The starting design was a 71-residue minibinder directed at a bacterial proline dehydrogenase domain-containing protein.

Target: MEDHRYTERTVETAVRLGHAHPGAVAVALQAYLHRTPADLERLVEAKVGIRLCKGAYSESGEIAYRKRGEVDAAFARLANRLLTSASYAMIATHDERLIQHLLKQIERVRRTPGTYEFQMLYGVRRELQRRLDAEGYRLRVYVPFGREWYPYLMRRIAERPANVRFFLESLARG

Starting binder: MSESDARYREHIRDADGRPVTVYVGADSVLIRDADGEVWEFPIPPRPPDRPVRVHVDGPPSEGAWAAIEYR

A model of the two together, with the target as the first chain:
Amino acid sequence: MEDHRYTERTVETAVRLGHAHPGAVAVALQAYLHRTPADLERLVEAKVGIRLCKGAYSESGEIAYRKRGEVDAAFARLANRLLTSASYAMIATHDERLIQHLLKQIERVRRTPGTYEFQMLYGVRRELQRRLDAEGYRLRVYVPFGREWYPYLMRRIAERPANVRFFLESLARG
Amino acid sequence: MSESDARYREHIRDADGRPVTVYVGADSVLIRDADGEVWEFPIPPRPPDRPVRVHVDGPPSEGAWAAIEYR
Repeated sequence: MEDHRYTERTVETAVRLGHAHPGAVAVALQAYLHRTPADLERLVEAKVGIRLCKGAYSESGEIAYRKRGEVDAAFARLANRLLTSASYAMIATHDERLIQHLLKQIERVRRTPGTYEFQMLYGVRRELQRRLDAEGYRLRVYVPFGREWYPYLMRRIAERPANVRFFLESLARG
Repeated sequence: MSESDARYREHIRDADGRPVTVYVGADSVLIRDADGEVWEFPIPPRPPDRPVRVHVDGPPSEGAWAAIEYR
């Protein structure tokens, strides 16, 4: 169970490291948390790379959006803001409607090629992945594998920083 | 894909320091671990001058994940 205190410490650390090591720091944010717009502004000020995902939906309604439409709207607003910032943008979703919206935004704001990418899981929305690649967009595809890949993935999520764990869970859900 | 069909190959070490070889071909990625175990992942066909890049995290003998980068 993730709480506000872990998120705050992660954001604070990323801001400090971003100022000390420009362009070398990245962090994941969850669109469904009410705090995320404020966290994003702090991180873009420090030029920290941002991986945006919808969220794991494990938090209470007091700290997170619970309705799918609210989460989708929050994701779109945050991604629009991120794409106008100097931070490297990592858009982690399989939601085709959100991706199409963001492709139009990318063109509208003339976001520089090479300063953003889409992130997805291997085997999910395969035709969308093919189209993004054929159109020349940066795409990063994650694939678990190995002798015991599923139990291994679950153990590695538990051992990794919370932002990595929530990223993989959120990408699988959204 | 056979190893001779790969457009390029990369020799890396996993988290335990054991060798892992990645073979990148026209339409698949093949990963071989230190014990000779092989995993192959079909990908959309690639132009010869635009192969994917591949990163591996974790030891394949227990389980791992890869990031396949297009561009």

All structures and outcomes here were computed, and none was checked by experiment.

The binder's last strand, Ala64 to Tyr70, paired through backbone hydrogen bonds with the target strand from Leu139 to Phe145. Binder residues Ile31, Trp39, Phe41, Val56, Pro60, Ala64 and Ala66 clustered around the target's Phe145, while Asp35 and Glu37 formed salt bridges with its Arg147. Each mutant was built on the best design so far, called the reference.

## Mutant 1: positions 66 and 71

With alanine 66 and arginine 71 both changed to leucine, the predicted hold on the target was looser. Leu66 kept alanine's contacts with target Val143 and Phe145, but terminal Leu71 only grazed target Arg138, against which arginine had rested. The binder shifted, and its Val56 and Pro60 left Phe145. Crowding at 66 was a possible cause, though neither substitution was tried alone.

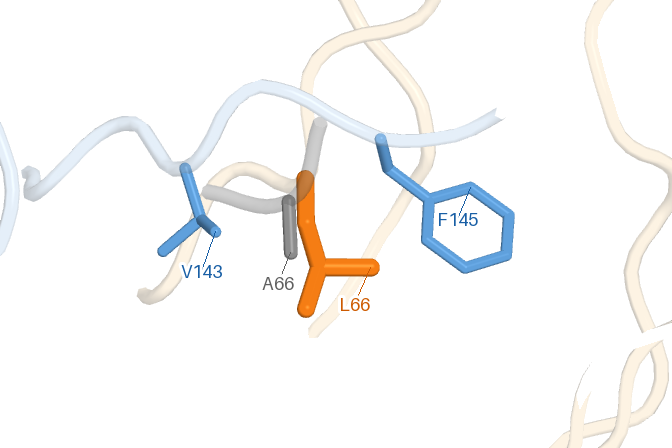
Alanine 66 to leucine beside target Val143 and Phe145, with the old side chain gray, the new one orange and the target blue. In every panel, a dashed line is a polar contact in that particular model; the text counts only contacts that most of the models share.

## Mutant 2: positions 56 and 70

Changing valine 56 to isoleucine and tyrosine 70 to lysine gave a binder predicted to grip far less tightly. No reliable placement emerged. Val56 had touched target Phe145, and Tyr70 had lain against target Asp133, Leu139 and Val141. Lysine may have replaced that broad ring poorly, or isoleucine may have crowded the cluster.

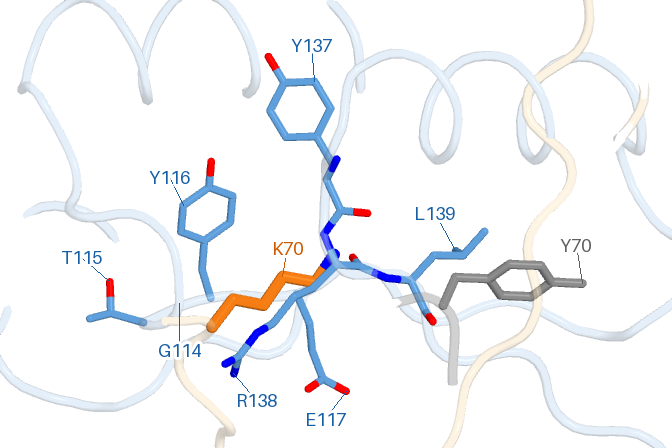
Tyrosine 70 to lysine, overlaid on the earlier pose near target Tyr137, Arg138 and Leu139.

## Mutant 3: positions 41 and 69

Phenylalanine 41 to arginine with glutamate 69 to tyrosine was predicted to disfavor complex formation strongly. Arg41 retained target Tyr122 and Val143 and hydrogen-bonded to the backbone of target Pro144, but lost Phe145. Tyr69 traded a salt bridge with target Arg140 for a hydrogen bond to target Arg138. The new bonds apparently could not offset a charge in the hydrophobic patch, the lost ion pair, or both.

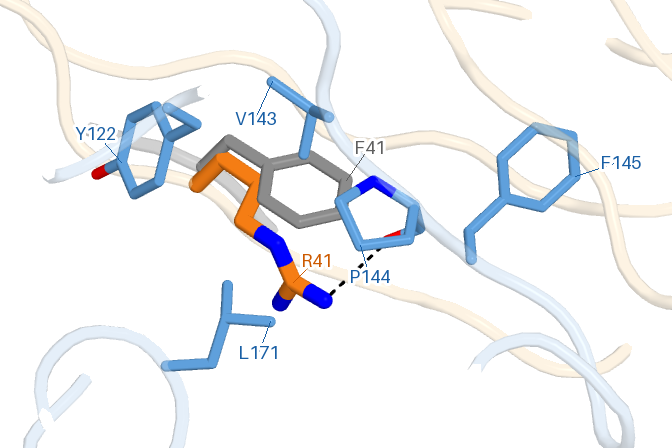
Phenylalanine 41 to arginine among target Tyr122, Val143, Pro144 and Phe145.

## Mutant 4: positions 63 and 68

For glycine 63 to isoleucine with isoleucine 68 to tryptophan, the computed outcome was strongly negative for binding. The model found no convincing arrangement. Gly63 had skimmed the target around Phe145 and Trp149, while Ile68 had rested on target Val143. Both substitutions added bulk, and either could have obstructed strand pairing.

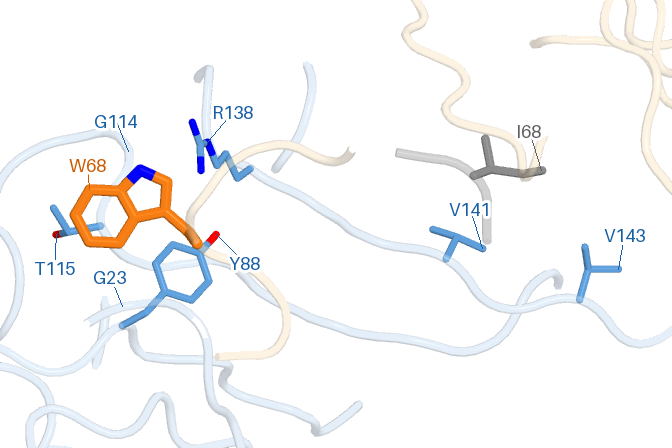
Isoleucine 68 to tryptophan, superimposed on the earlier pose near target Arg138, Val141 and Val143.

## Mutant 5: position 68

Modelled with the target, the isoleucine 68 to leucine mutant seemed a weaker binder. Leucine preserved the backbone bond to target Val141 and the contact with Val143, but the binder's Val20 and Asp33 replaced Val56 and Pro60 against target Phe145. Isoleucine's branch near the backbone, generally favorable in strands, may have helped hold the original arrangement.

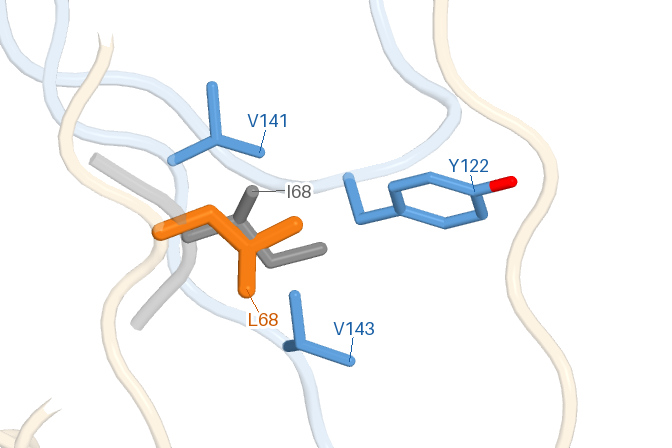
Isoleucine 68 to leucine near target Tyr122, Val141 and Val143.

## Mutant 6: position 67

Alanine 67 to serine gave a firmer predicted hold and became the reference. Serine touched target Arg140 and Tyr142 as alanine had. Elsewhere, binder Trp65 gained target Tyr152, and binder Asp57 lost a salt bridge to target Arg160. A hydroxyl plausibly suited these polar neighbors, but the contacts did not clearly explain the gain.

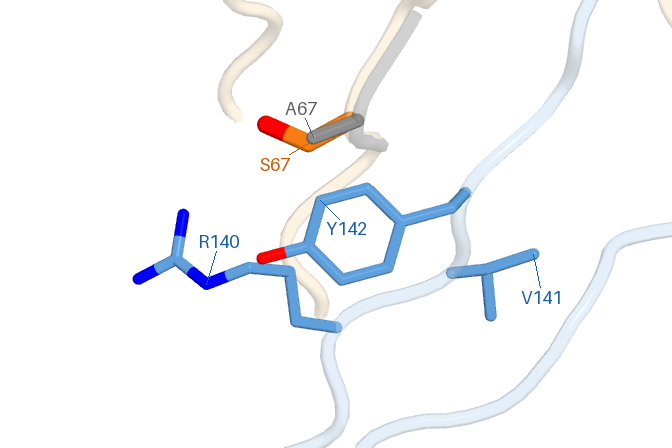
Alanine 67 to serine beside target Arg140, Val141 and Tyr142.

## Mutant 7: position 39

The tryptophan 39 to tyrosine form was predicted to grip less tightly. The smaller ring still met target Phe145 and Gly146. However, binder Pro60 and Glu62 lost their backbone bonds to target Arg147 and Glu148, and binder Asp33 lost a salt bridge to Arg147. The cost may therefore have been indirect.

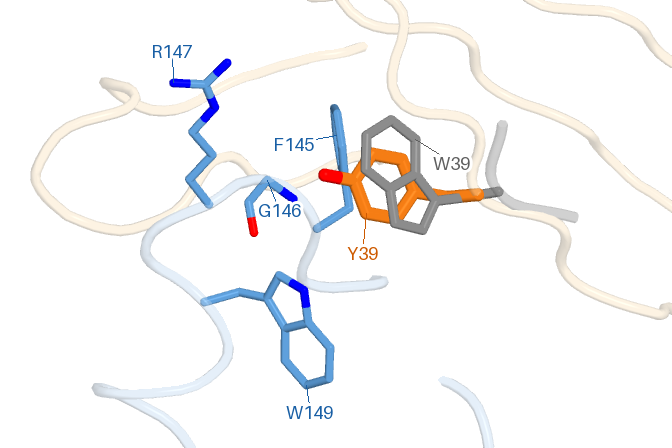
Tryptophan 39 to tyrosine near target Phe145, Gly146, Arg147 and Trp149.

## Mutant 8: position 67

Serine 67 to methionine likely left complex formation unaffected, and the model gave no reason to replace serine. Methionine kept target Tyr142 but not Arg140, while binder Ala66 gained contact with target Val143. A hydroxyl at 67 thus appeared dispensable.

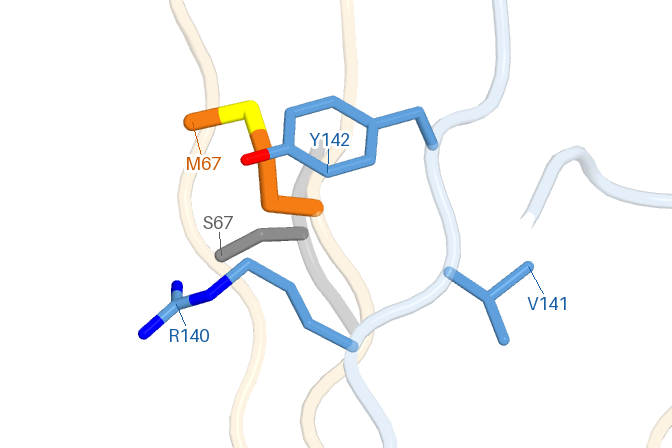
Serine 67 to methionine alongside target Arg140, Val141 and Tyr142.

## Mutant 9: position 63

Glycine 63 to arginine was computed to be negative for binding. Glycine had brushed target Phe145, Glu148 and Trp149; arginine brushed only Glu148, forming no salt bridge. Despite new contacts elsewhere, binder Pro60 left Phe145, and Asp33 lost its bridge to target Arg147. This binder loop may have depended on glycine's small size or backbone freedom.

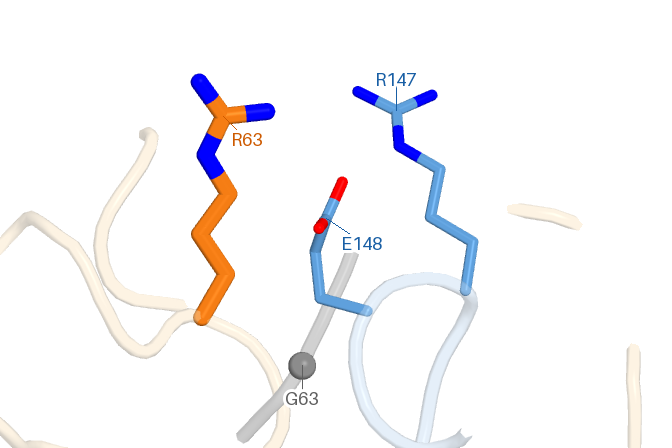
Glycine 63 to arginine near target Arg147 and Glu148, with the old binder laid onto the new pose.

## Mutant 10: positions 44 and 65

Proline 44 to leucine with tryptophan 65 to valine produced a seemingly stronger binder in the model, and both were carried into a new reference. Leu44, in a loop, added target Asp133 to proline's contact with Arg130. Val65 kept only Tyr142 of tryptophan's broad footprint on the target, and binder Pro59 now reached target Tyr152. Leucine's reach or valine's preference for strands could have helped, but their contributions were not separated.

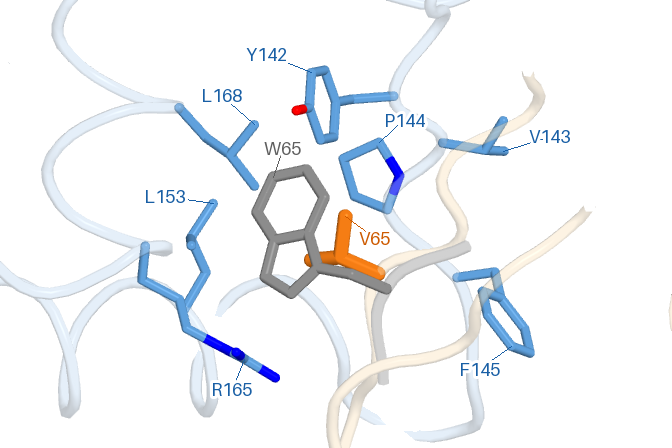
Tryptophan 65 to valine near target Tyr142, Val143, Pro144 and Leu153.

## Mutant 11: position 39

On the new reference, tryptophan 39 to tyrosine left the predicted hold neither firmer nor looser, and tryptophan stayed. Tyrosine again contacted target Phe145 and Gly146, but only the backbone bond from binder Glu62 to target Glu148 disappeared. The substitution's cost apparently depended on how well the surrounding contacts survived.

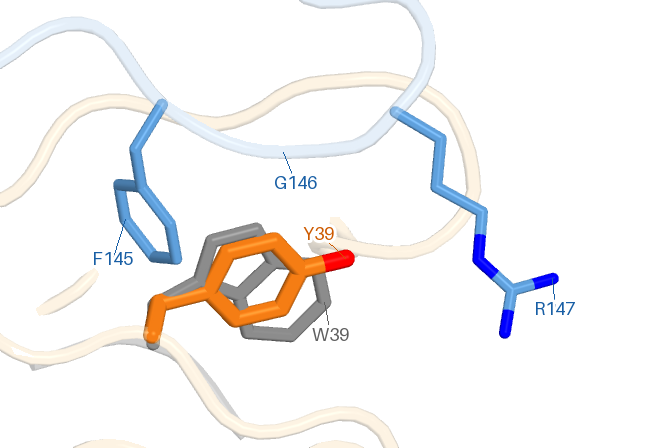
Tryptophan 39 to tyrosine beside target Phe145, Gly146 and Arg147.

## Mutant 12: position 57

The aspartate 57 to methionine form was expected to grip just as tightly, and was not retained. Aspartate no longer had a consistent target partner, whereas methionine reached target Tyr142. That extra hydrophobic contact was perhaps too peripheral to matter.

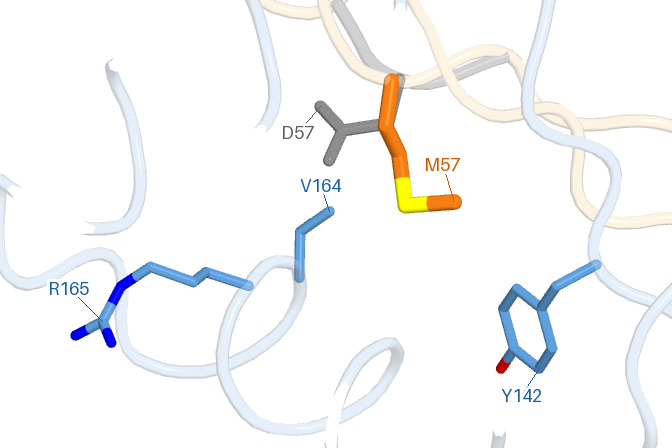
Aspartate 57 to methionine near target Tyr142, Val164 and Arg165.

## Mutant 13: position 71

Arginine 71 to glutamate was predicted to leave complex formation essentially unchanged, so arginine remained. Reversing the charge removed a potential repulsion with target Arg138, but glutamate hardly touched it and made no salt bridge. Binder Pro59 and Glu62 also lost interactions, possibly cancelling any benefit.

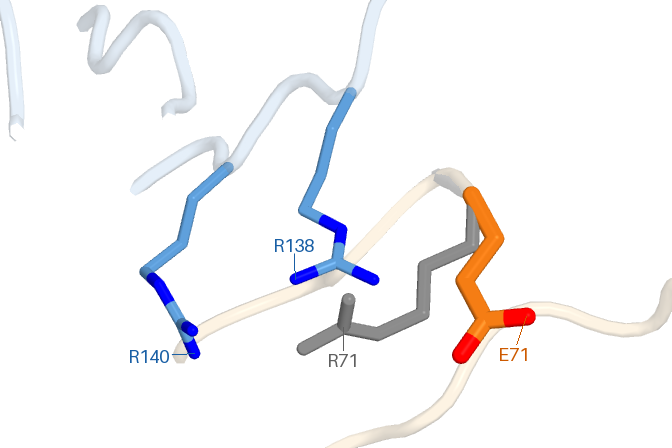
Arginine 71 to glutamate near target Arg138 and Arg140.

## Mutant 14: position 64

The computed effect of alanine 64 to valine was sharply negative for binding. Valine maintained both the backbone bond and the packing with target Phe145, yet binder Val56 and Pro60 lost that residue and Pro59 lost target Tyr152. Two extra methyl groups probably pushed a closely fitted cluster apart.

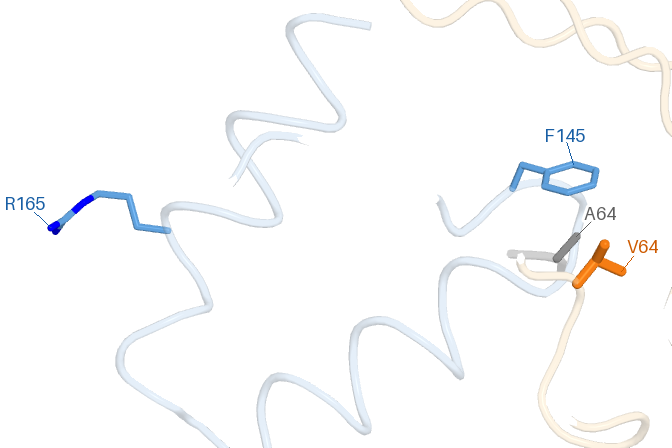
Alanine 64 to valine with target Phe145 and Arg165.

## Mutant 15: positions 63 and 64

Glycine 63 to asparagine with alanine 64 to leucine yielded a seemingly much weaker binder in the modelled complex. Asn63 made no lasting target contact. Leu64 kept its backbone bond to target Phe145 but packed against Tyr152 instead, while binder Pro59 and Pro60 lost their target contacts. This fitted a need for small residues here, without showing which substitution mattered more.

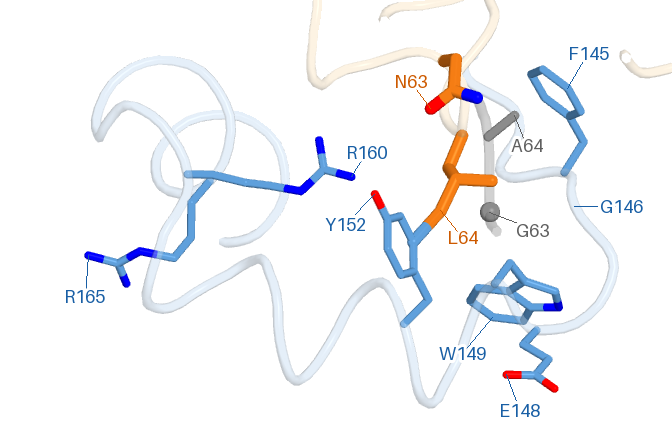
Glycine 63 to asparagine and alanine 64 to leucine near target Phe145, Glu148, Trp149 and Tyr152.

## Mutant 16: position 60

With proline 60 to methionine, the predicted hold was about as firm as before, and proline was kept. Methionine still covered target Phe145. The backbone bond to target Arg147 vanished, but binder Glu62 gained a salt bridge to target Arg156, which may have compensated.

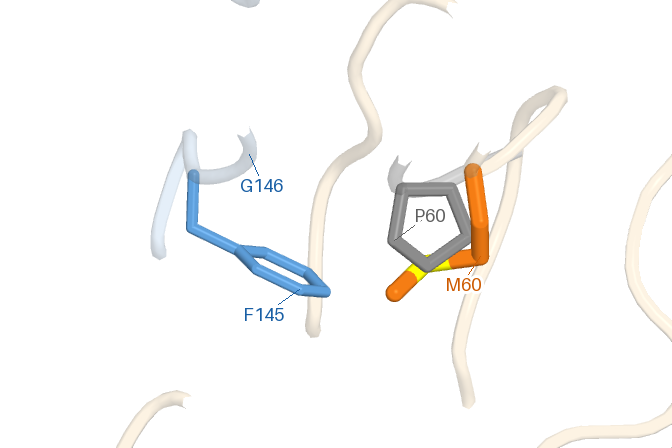
Proline 60 to methionine beside target Phe145 and Gly146.

## Mutant 17: position 57

The aspartate 57 to tyrosine form was predicted to grip about as tightly, leaving the reference in place. Where aspartate had lacked a steady partner, tyrosine merely grazed target Tyr152. As with methionine, this position seemed to contribute little.

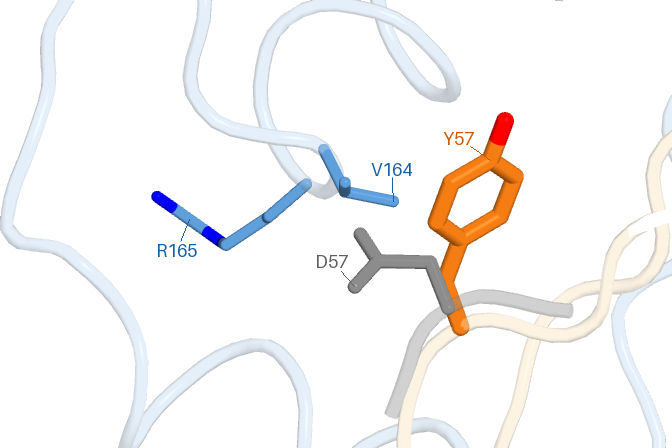
Aspartate 57 to tyrosine near target Val164 and Arg165.

## The resulting design

Mutant 10 was the best overall, carrying proline 44 to leucine, tryptophan 65 to valine and alanine 67 to serine. It was predicted to bind better than the start, with a confidently modelled interface.

Final binder: MSESDARYREHIRDADGRPVTVYVGADSVLIRDADGEVWEFPILPRPPDRPVRVHVDGPPSEGAVASIEYR

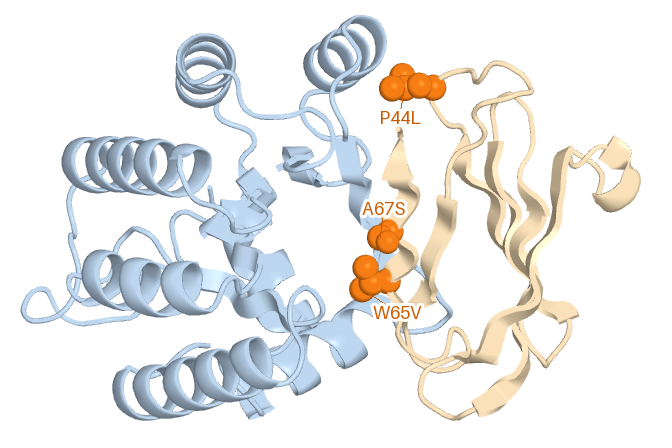
The whole final complex, with the target pale blue, the binder pale orange and the substituted side chains as orange spheres.

## What the target wants

The predictions favored a binder strand paired along target residues 139 to 145, with a snug hydrophobic cluster around the target's Phe145. On the binder, they favored glycine at 63, alanine at 64 and isoleucine at 68. Tryptophan was the safer ring at 39, and serine or methionine suited 67. Leu44 and Val65 were supported as a pair.

Evidence from double substitutions more tentatively favored aromatic residues at 41 and 70, valine at 56, alanine at 66, and glutamate at 69 opposite target Arg140. Acidic binder residues 33, 35 and 37 complemented target Arg147 but were never varied. Binder positions 57, 60 and 71 tolerated some changes without gain.

Above all, the predictions argued against enlarging binder positions 63 and 64, and against substitutions that preserved their own contacts while dislodging their neighbors from the target's Phe145.